# Side-chain preferences of a minibinder against a fungal kinesin light chain

A proline in one of the target's helices sits among hydrophobic side chains from the starting binder, with a leucine and a methionine about one turn further along. The target is a kinesin light chain from Didymellaceae, possibly a single domain of it, and the binder is an 86-residue helical miniprotein. All structures, and all effects of substitutions on binding, are computed rather than measured.

Target sequence: MVMGSKHVDTLTSMSNLALALQHQGKYKRAERLSQQSLDGFRETLGKQHPSTLTSMYNLAVVLQCQGRYEKSEELYRQSLRGKAEEIGWNHPSTLMGIDGLASVLQCQGKRAESEQLYRQFEK

Starting binder sequence: MSRRERRRRARRVARRYGRRFDRAYRRNDIEGLKRAVKQFLRALFALFDISPDDQTFLLINVGRFRSPARYRRFFRDLYRYYVEEA

The two are predicted to dock like this:
Amino acid sequence: MVMGSKHVDTLTSMSNLALALQHQGKYKRAERLSQQSLDGFRETLGKQHPSTLTSMYNLAVVLQCQGRYEKSEELYRQSLRGKAEEIGWNHPSTLMGIDGLASVLQCQGKRAESEQLYRQFEK
Amino acid sequence: MSRRERRRRARRVARRYGRRFDRAYRRNDIEGLKRAVKQFLRALFALFDISPDDQTFLLINVGRFRSPARYRRFFRDLYRYYVEEA
């Protein structure tokens, strides 16, 4: 089976629709589409591909909005680790991923850990 | 384009949008800060052939910053990575 631009475009469209559904408060459907998009990217492009890592981040955002902080944190950490491995800890995309993780830690009342993340990367 | 020419252009871009950023920062203008950072990002996307996935990721998440300090840190992160890079 050949992975073409049409399949990737479909997965990207699913991710965008999920964000729109999230903004409309349709959280369960947003999660389902976000998960399907992530699964599709992982299968077609691999675990470490930028689209796959971004889709992990997007699903983490959807779960965070639902108050599902533990699962959200897990996905933020996976996305962050993947970006750090591929483009390094100093890359702006990786530093942005730290913001997502810090945000969900604050939602969980883990403010000290959240602040520690920023101190690790201030230098 | 040569590495030296790209670095020179990145420095000019950083100065241009840095001035806009500083004005917004002095006025505590969050929307102005966001605009200046996004303008800086877009100029960098053109200079460094940044992937569409990274472009979308960065632009969306800059919109989620809530404080002037966070915008200033991110502007500095961009400067360090794209203007000062080794």
């Amino acid at each position: 089976m050949v992975m073409g631009s049409k399949h990737v475009d479909t997965l990207t469209s699913m991710s965008n629709l999920a964000l729109a559904l999230q903004h409309q408060g349709k959280y369960k459907r947003a999660e389902r589409l976000s998960q399907q998009s992530l699964d599709g990217f992982r299968e077609t492009l691999g675990k470490q591909h930028p689209s796959t890592l971004t889709s992990m981040y997007n699903l983490a955002v959807v779960l965070q909005c639902q108050g599902r902080y533990e699962k959200s944190e897990e996905l933020y950490r996976q996305s962050l680790r993947g970006k750090a491995e591929e483009i390094g800890w100093n890359h702006p995309s990786t530093l942005m991923g730290i913001d997502g993780l810090a945000s969900v830690l604050q939602c969980q009342g883990k403010r000290a850990e959240s602040e520690q993340l920023y101190r690790q990367f201030e230098k | 384009m040569s590495r030296r020419e790209r670095r020179r252009r990145a420095r000019r871009v950083a100065r241009r949008y840095g001035r806009r950023f500083d004005r917004a920062y002095r006025r505590n203008d969050i929307e102005g800060l966001k605009r200046a950072v996004k303008q800086f990002l877009r100029a960098l996307f053109a200079l460094f052939d940044i992937s569409p996935d990274d472009q979308t990721f960065l632009l969306i998440n800059v919109g989620r910053f809530r404080s002037p300090a966070r915008y200033r840190r991110f502007f500095r992160d961009l400067y360090r990575y794209y203007v000062e890079e080794a």

Binder helices 3 and 4 and the loop between them form the interface. Helix 3 runs across the target's Ser51, Thr54, Tyr57, Ser93 and Met96, while helix 4 meets the target's Pro92, Leu95 and Asp99 and reaches toward its C-terminus. Substitutions always refer to the binder. Each variant is built on the best design so far, is compared with it, and replaces it only if predicted binding improves.

## The surface around target Pro92 and Met96

With L78F/R80Q, computed binding goes down. Binder Phe78 rests on target Pro92 as the leucine did, but the shorter Gln80 gives up the arginine's hydrogen bond to the backbone of target Glu122. Binder Tyr82 gains a hydrogen bond to target His91, while binder Phe74 comes away from the proline. Either crowding by the new ring or the lost arginine bond could be responsible.

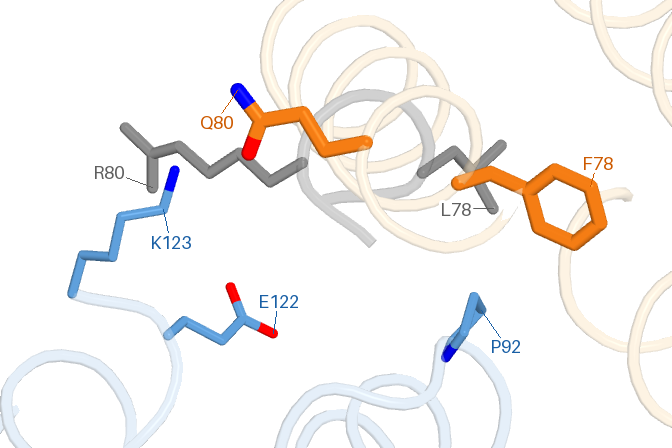
L78F/R80Q near target Pro92, Glu122 and Lys123, with old side chains in gray, new ones in orange and target residues in blue. Only one of the repeated predictions is pictured each time, with dashes for its possible hydrogen bonds; some don't hold up in repeat predictions, and the text doesn't count them.

L78A leaves computed binding about the same. The binder's leucine lay against target Pro92, and alanine only grazes it. This contact appears dispensable, perhaps because the binder's Phe74, Tyr81 and Tyr82 also cover the proline.

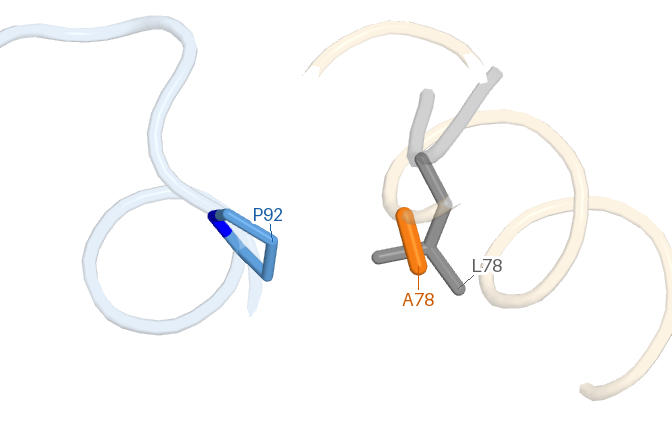
L78A beside target Pro92.

F57L makes the design less likely to bind, by the model. The binder's phenylalanine spans target Thr54, Tyr57, Ser93 and Met96, whereas leucine reaches only Thr54 and Tyr57. A new salt bridge between binder Asp54 and target Lys83 does not make up the difference. The broad aromatic ring probably matters because it covers neighboring target helices at once.

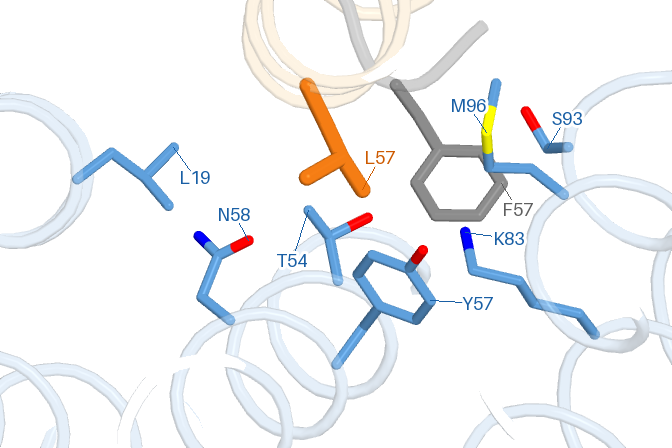
F57L among target Thr54, Tyr57, Ser93 and Met96.

## Binder helix 4, from target Asp99 to Asn90

Computed binding goes up with K38V/R70A, which becomes the best design so far. Position 38, in binder helix 2, has no lasting contact with the target as either lysine or valine. Alanine at 70 gives up the arginine's packing and salt bridge with target Asp99, and binder Phe65 now lies against that aspartate. An exposed salt bridge can be worth little once the costs of shedding water and fixing a long side chain are paid, although this pair alone cannot show which substitution helps.

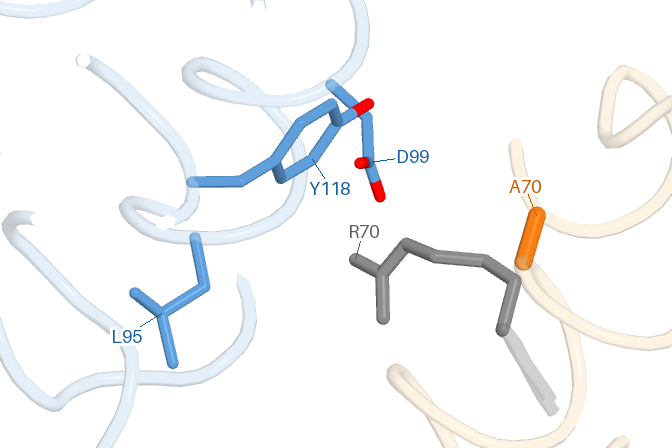
R70A near target Leu95, Asp99 and Tyr118.

D77N raises computed binding again and is carried forward. The binder's aspartate only packed against target Leu95. Asparagine keeps that contact, adds target Pro92 and Phe121, and forms a hydrogen bond with the backbone of target Asn90. Binder Phe74 also gains contact with Leu95. A neutral amide plausibly suits this largely nonpolar spot because it is easier to bury than a carboxylate and can donate a hydrogen bond.

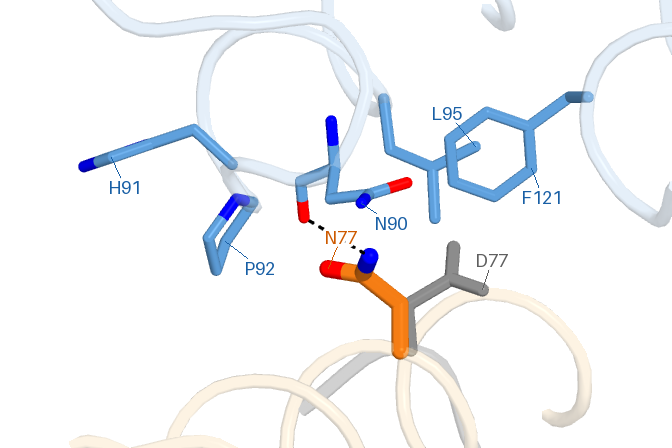
D77N with target Asn90, Pro92, Leu95 and Phe121.

The A69E/A70R variant is less likely to bind, by the model. Binder position 69 stays clear of the target, and Arg70 restores the salt bridge to target Asp99, which alanine only brushed. Further along the helix, binder Phe74 loses target Leu95, and binder Asn77 loses its bond to the target Asn90 backbone. The ion pair may come at the expense of how the rest of helix 4 sits, though Glu69 could also contribute.

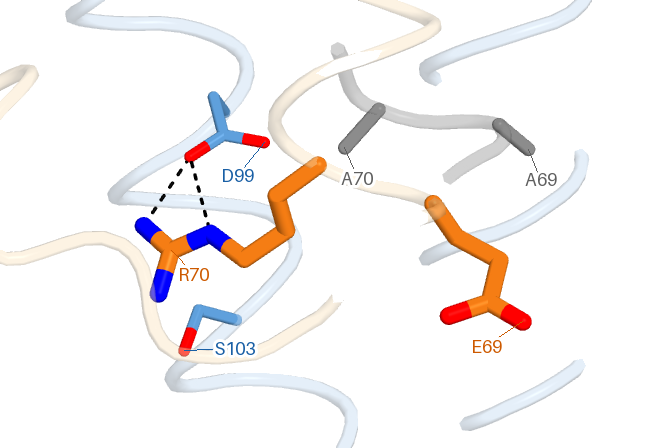
A69E/A70R near target Asp99 and Ser103.

## Target Leu19, Asp99 and Pro92

The model rates I60T as more likely to bind, and it joins K38V, R70A and D77N in the best design so far. In binder helix 3, both isoleucine and threonine lie against target Leu19. Threonine is smaller and more polar, which might suit a partly exposed position, but the contacts do not explain the gain.

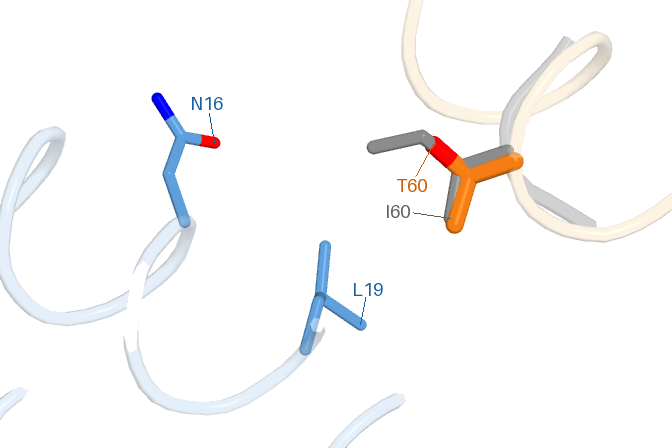
I60T beside target Asn16 and Leu19.

V13A/A70R lowers computed binding. Position 13, in binder helix 1, is off the interface before and after. Arg70 again pairs with target Asp99, and this time the binder shifts on the target. Binder Arg80 comes to rest on target Glu122, but binder Phe74 and Asn77 both leave target Pro92, and Asn77 loses its hydrogen bond to target Asn90. Either substitution could drive the shift.

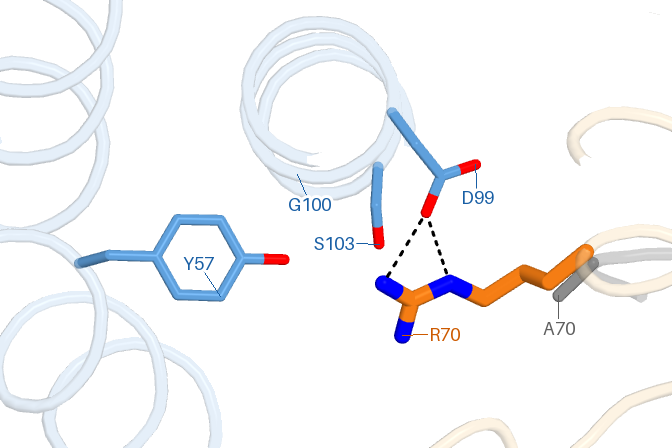
A70R near target Tyr57, Asp99 and Ser103, with the old binder laid onto the new pose.

Computed binding goes down sharply with V62E/L78M. Binder Met78 keeps the leucine's contact with target Pro92, and Glu62, like the valine before it, only skims target Met96. Binder Arg73 even gains a hydrogen bond to target Tyr118, so the contacts do not account for the drop. One possibility is that glutamate puts a charge in a sheltered part of helix 3, but neither substitution is tested alone.

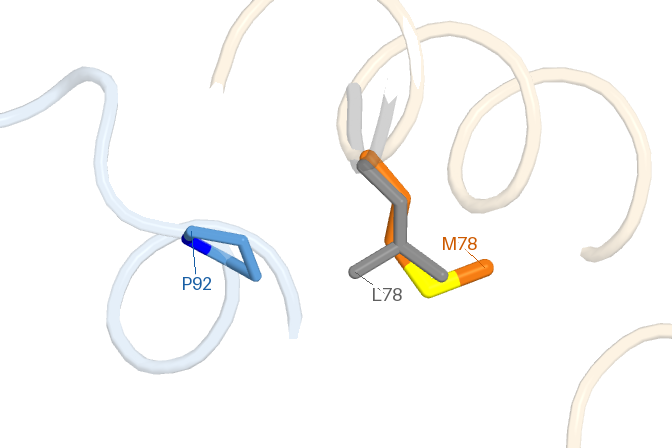
L78M beside target Pro92.

A70R on its own makes the design less likely to bind, by the model. The salt bridge with target Asp99 returns, while binder Asn77 loses both its hydrogen bond to target Asn90 and its contact with target Pro92. Arginine is therefore enough to lower the prediction without help from positions 13 or 69. The result also suggests that removing it contributed to the gain from K38V/R70A.

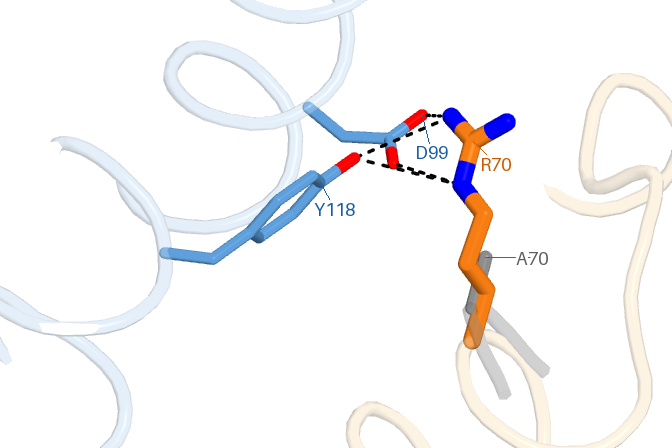
A70R near target Asp99 and Tyr118.

## The binder's connecting loop and its flanking helices

For R64N/R66Y, computed binding goes down. At the end of binder helix 3, Arg64 lay against target Val61, and the shorter asparagine makes no lasting contact. In the binder loop, Tyr66 trades the arginine's hydrogen bond to target Ser103 for packing against target Ser103, Gln106 and Tyr118. The wider contact brings no net benefit, and the loss could stem from either arginine.

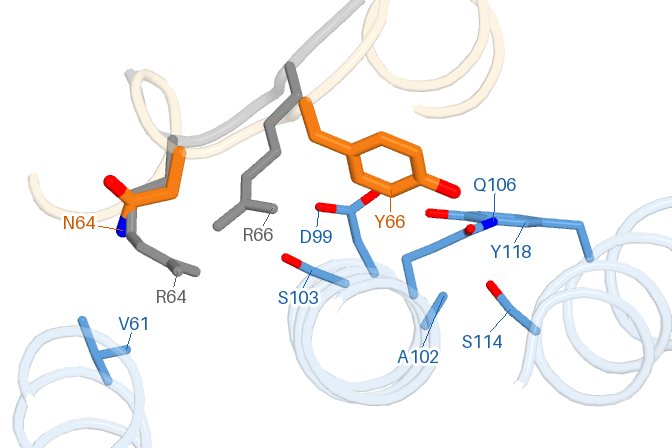
R64N/R66Y with target Val61, Ser103, Gln106 and Tyr118.

D53S/F74L also lowers the modelled likelihood of binding. Binder Asp53 was only just in reach of target Pro50 and Ser51, and serine drops even that contact. Binder Leu74 keeps target Leu95 and Met96 but lacks the phenylalanine's contact with Pro92. In addition, binder Asp54 loses its hydrogen bonds to target His91 and Ser93. Both the polar and the nonpolar losses are plausible causes.

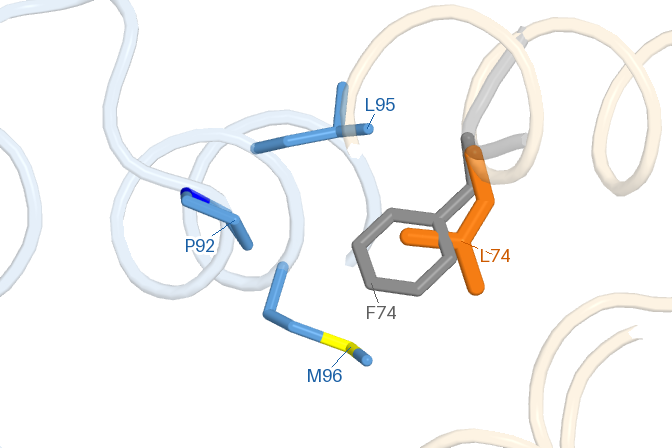
F74L against target Pro92, Leu95 and Met96.

Computed binding holds about steady with I50V. Position 50 lies in the binder loop before helix 3, and neither residue engages the target. Removing a methyl group here appears to matter little, and the isoleucine stays.

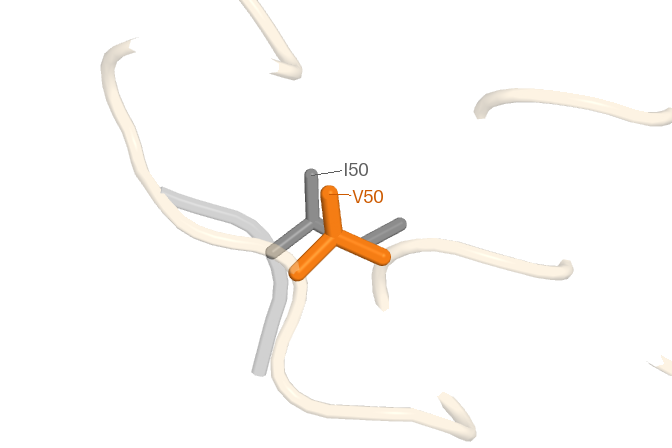
I50V, with no target residue close enough to be drawn.

The F65Y/F74Y variant is far less likely to bind, by the model. Binder Tyr65 keeps its packing against target Met96 and Asp99 and adds a hydrogen bond to the aspartate. Binder Tyr74 stays on target Pro92 and Met96 but loses Leu95, while binder Asp53 gains a hydrogen bond to target Ser51. These changes seem too modest to explain so large a fall. A hydroxyl on either rigid ring might be crowded or cut off from water, a cost the new hydrogen bonds would not necessarily repay.

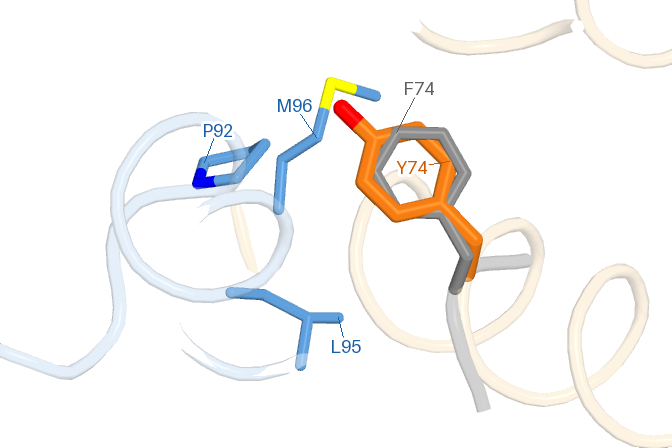
F74Y against target Pro92, Leu95 and Met96.

## Binder helix 2 and the target Met96 surface

E31P has no appreciable effect on computed binding and is not kept. Neither side chain at binder position 31 has a lasting contact with the target. Proline usually disrupts helices, but this position is near the start of helix 2, where it is more easily accommodated.

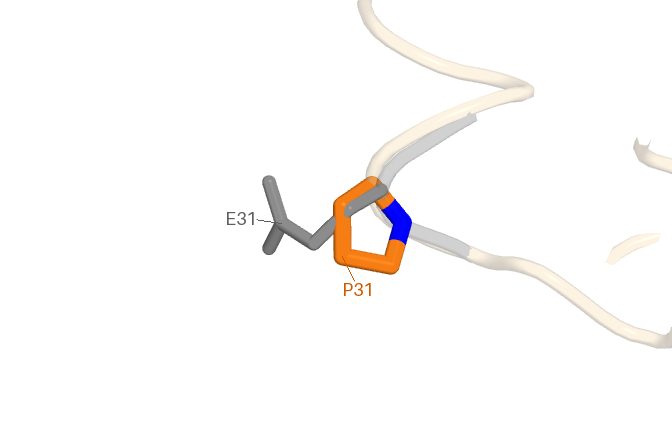
E31P, with no target residue near enough to appear.

With F74R, the design is about as likely to bind as before, by the model. The binder's arginine gives up target Pro92 and Leu95, keeps Met96 and forms a salt bridge with Asp99. Binder Arg73 also pairs with that aspartate, binder Asp53 bonds to target Ser51, and binder Phe65 moves from target Met96 to Ser103. Meanwhile, binder Thr60 loses target Leu19, and binder Asn77 loses its bond to target Asn90.

The gains and losses apparently balance, and Phe74 is retained. Position 74 therefore need not be aromatic, and neither an ion pair with target Asp99 nor loss of the Asn77 bond always lowers the prediction.

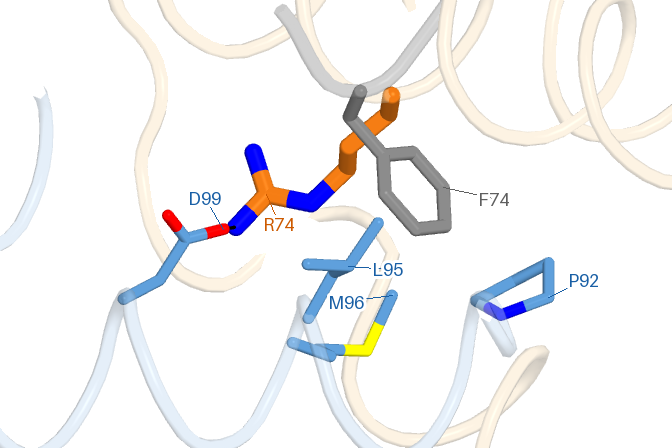
F74R with target Pro92, Leu95, Met96 and Asp99.

N61I/A70T sends computed binding down steeply. Before the change, binder Asn61 sits against target Tyr57 and Met96, and binder Ala70 is at the fringe of target Asp99. Afterward, the model cannot place the binder with confidence, so no new contacts can be assigned. Both new residues branch at the beta carbon, which could hinder close packing or helix formation, but their effects cannot be separated.

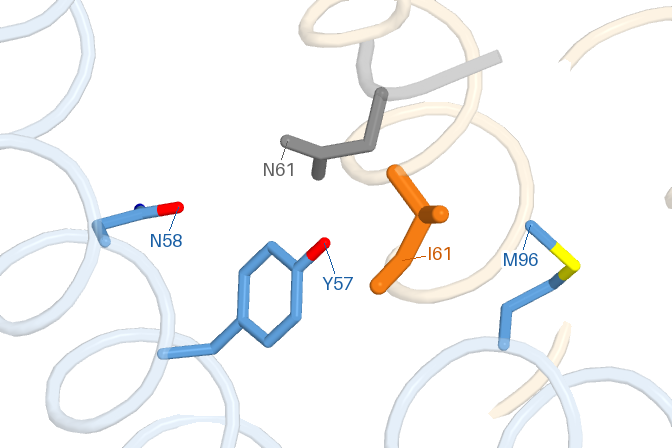
N61I near target Tyr57, Asn58 and Met96.

## Around target His91

D54E leaves computed binding essentially unchanged, so the aspartate remains. In binder helix 3, either acid forms hydrogen bonds to target His91 and Ser93. The carboxylate seems to matter more here than the length of the chain carrying it.

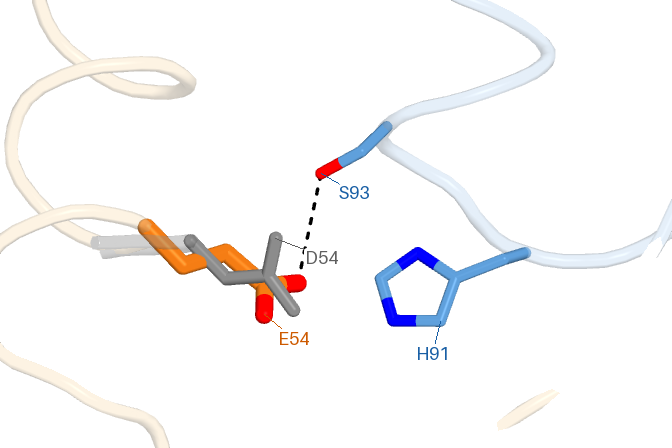
D54E with target His91 and Ser93.

By the model, Y82F is neither more nor less likely to bind, and it is not adopted. Either ring at binder position 82 rests on target Pro92, although binder Asn77 slips off the proline in this variant. The tyrosine hydroxyl appears to add little.

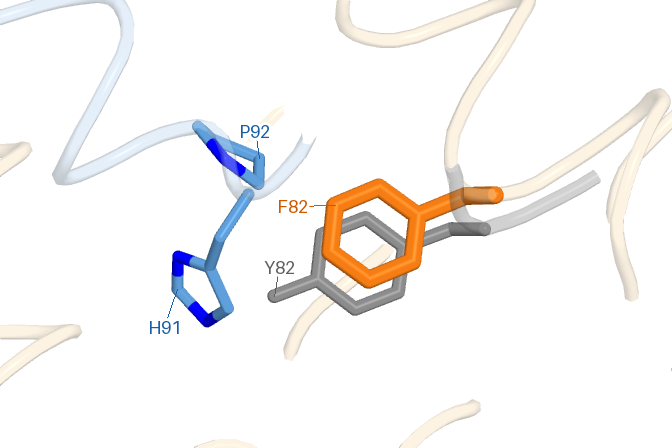
Y82F beside target His91 and Pro92.

## The resulting interface

The best design overall carries K38V/I60T/R70A/D77N. It is far more likely to bind than the starting design, by the model, and its interface is predicted with confidence.

Final binder sequence: MSRRERRRRARRVARRYGRRFDRAYRRNDIEGLKRAVVQFLRALFALFDISPDDQTFLLTNVGRFRSPAAYRRFFRNLYRYYVEEA

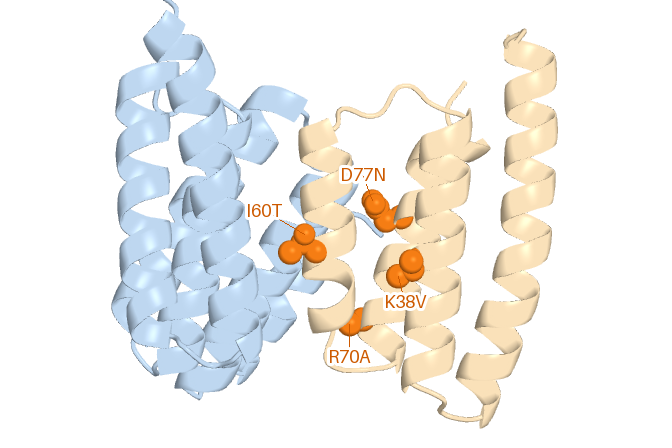
The final complex, with the target in pale blue, the binder in pale orange and side chains that differ from the start as orange spheres.

The predictions favor a binder that covers the target's Pro92, Leu95 and Met96 and extends onto its Thr54 and Tyr57. Binder Phe57 is the clearest case for a large aromatic side chain, since leucine does less well. Binder Phe65 and Phe74 cover target Met96, though arginine is tolerated at 74. Binder Leu58, Leu78, Tyr81 and Tyr82 surround the target proline, with alanine acceptable at 78 and phenylalanine at 82.

Among the binder's polar positions, the predictions favor asparagine over aspartate at 77, within reach of the target Asn90 backbone, and threonine over isoleucine at 60, beside target Leu19. Either acid serves at 54, facing target His91 and Ser93. At 70, alanine is preferred to arginine despite the salt bridge on offer with target Asp99.

The predictions weigh most heavily against V62E/L78M, F65Y/F74Y and N61I/A70T, and also against L78F/R80Q, R64N/R66Y and D53S/F74L, with individual responsibility unresolved in each pair. Overall, they favor broad packing across the target's proline and methionine with neutral polar groups alongside, and an added hydrogen bond or salt bridge is no guarantee of better computed binding.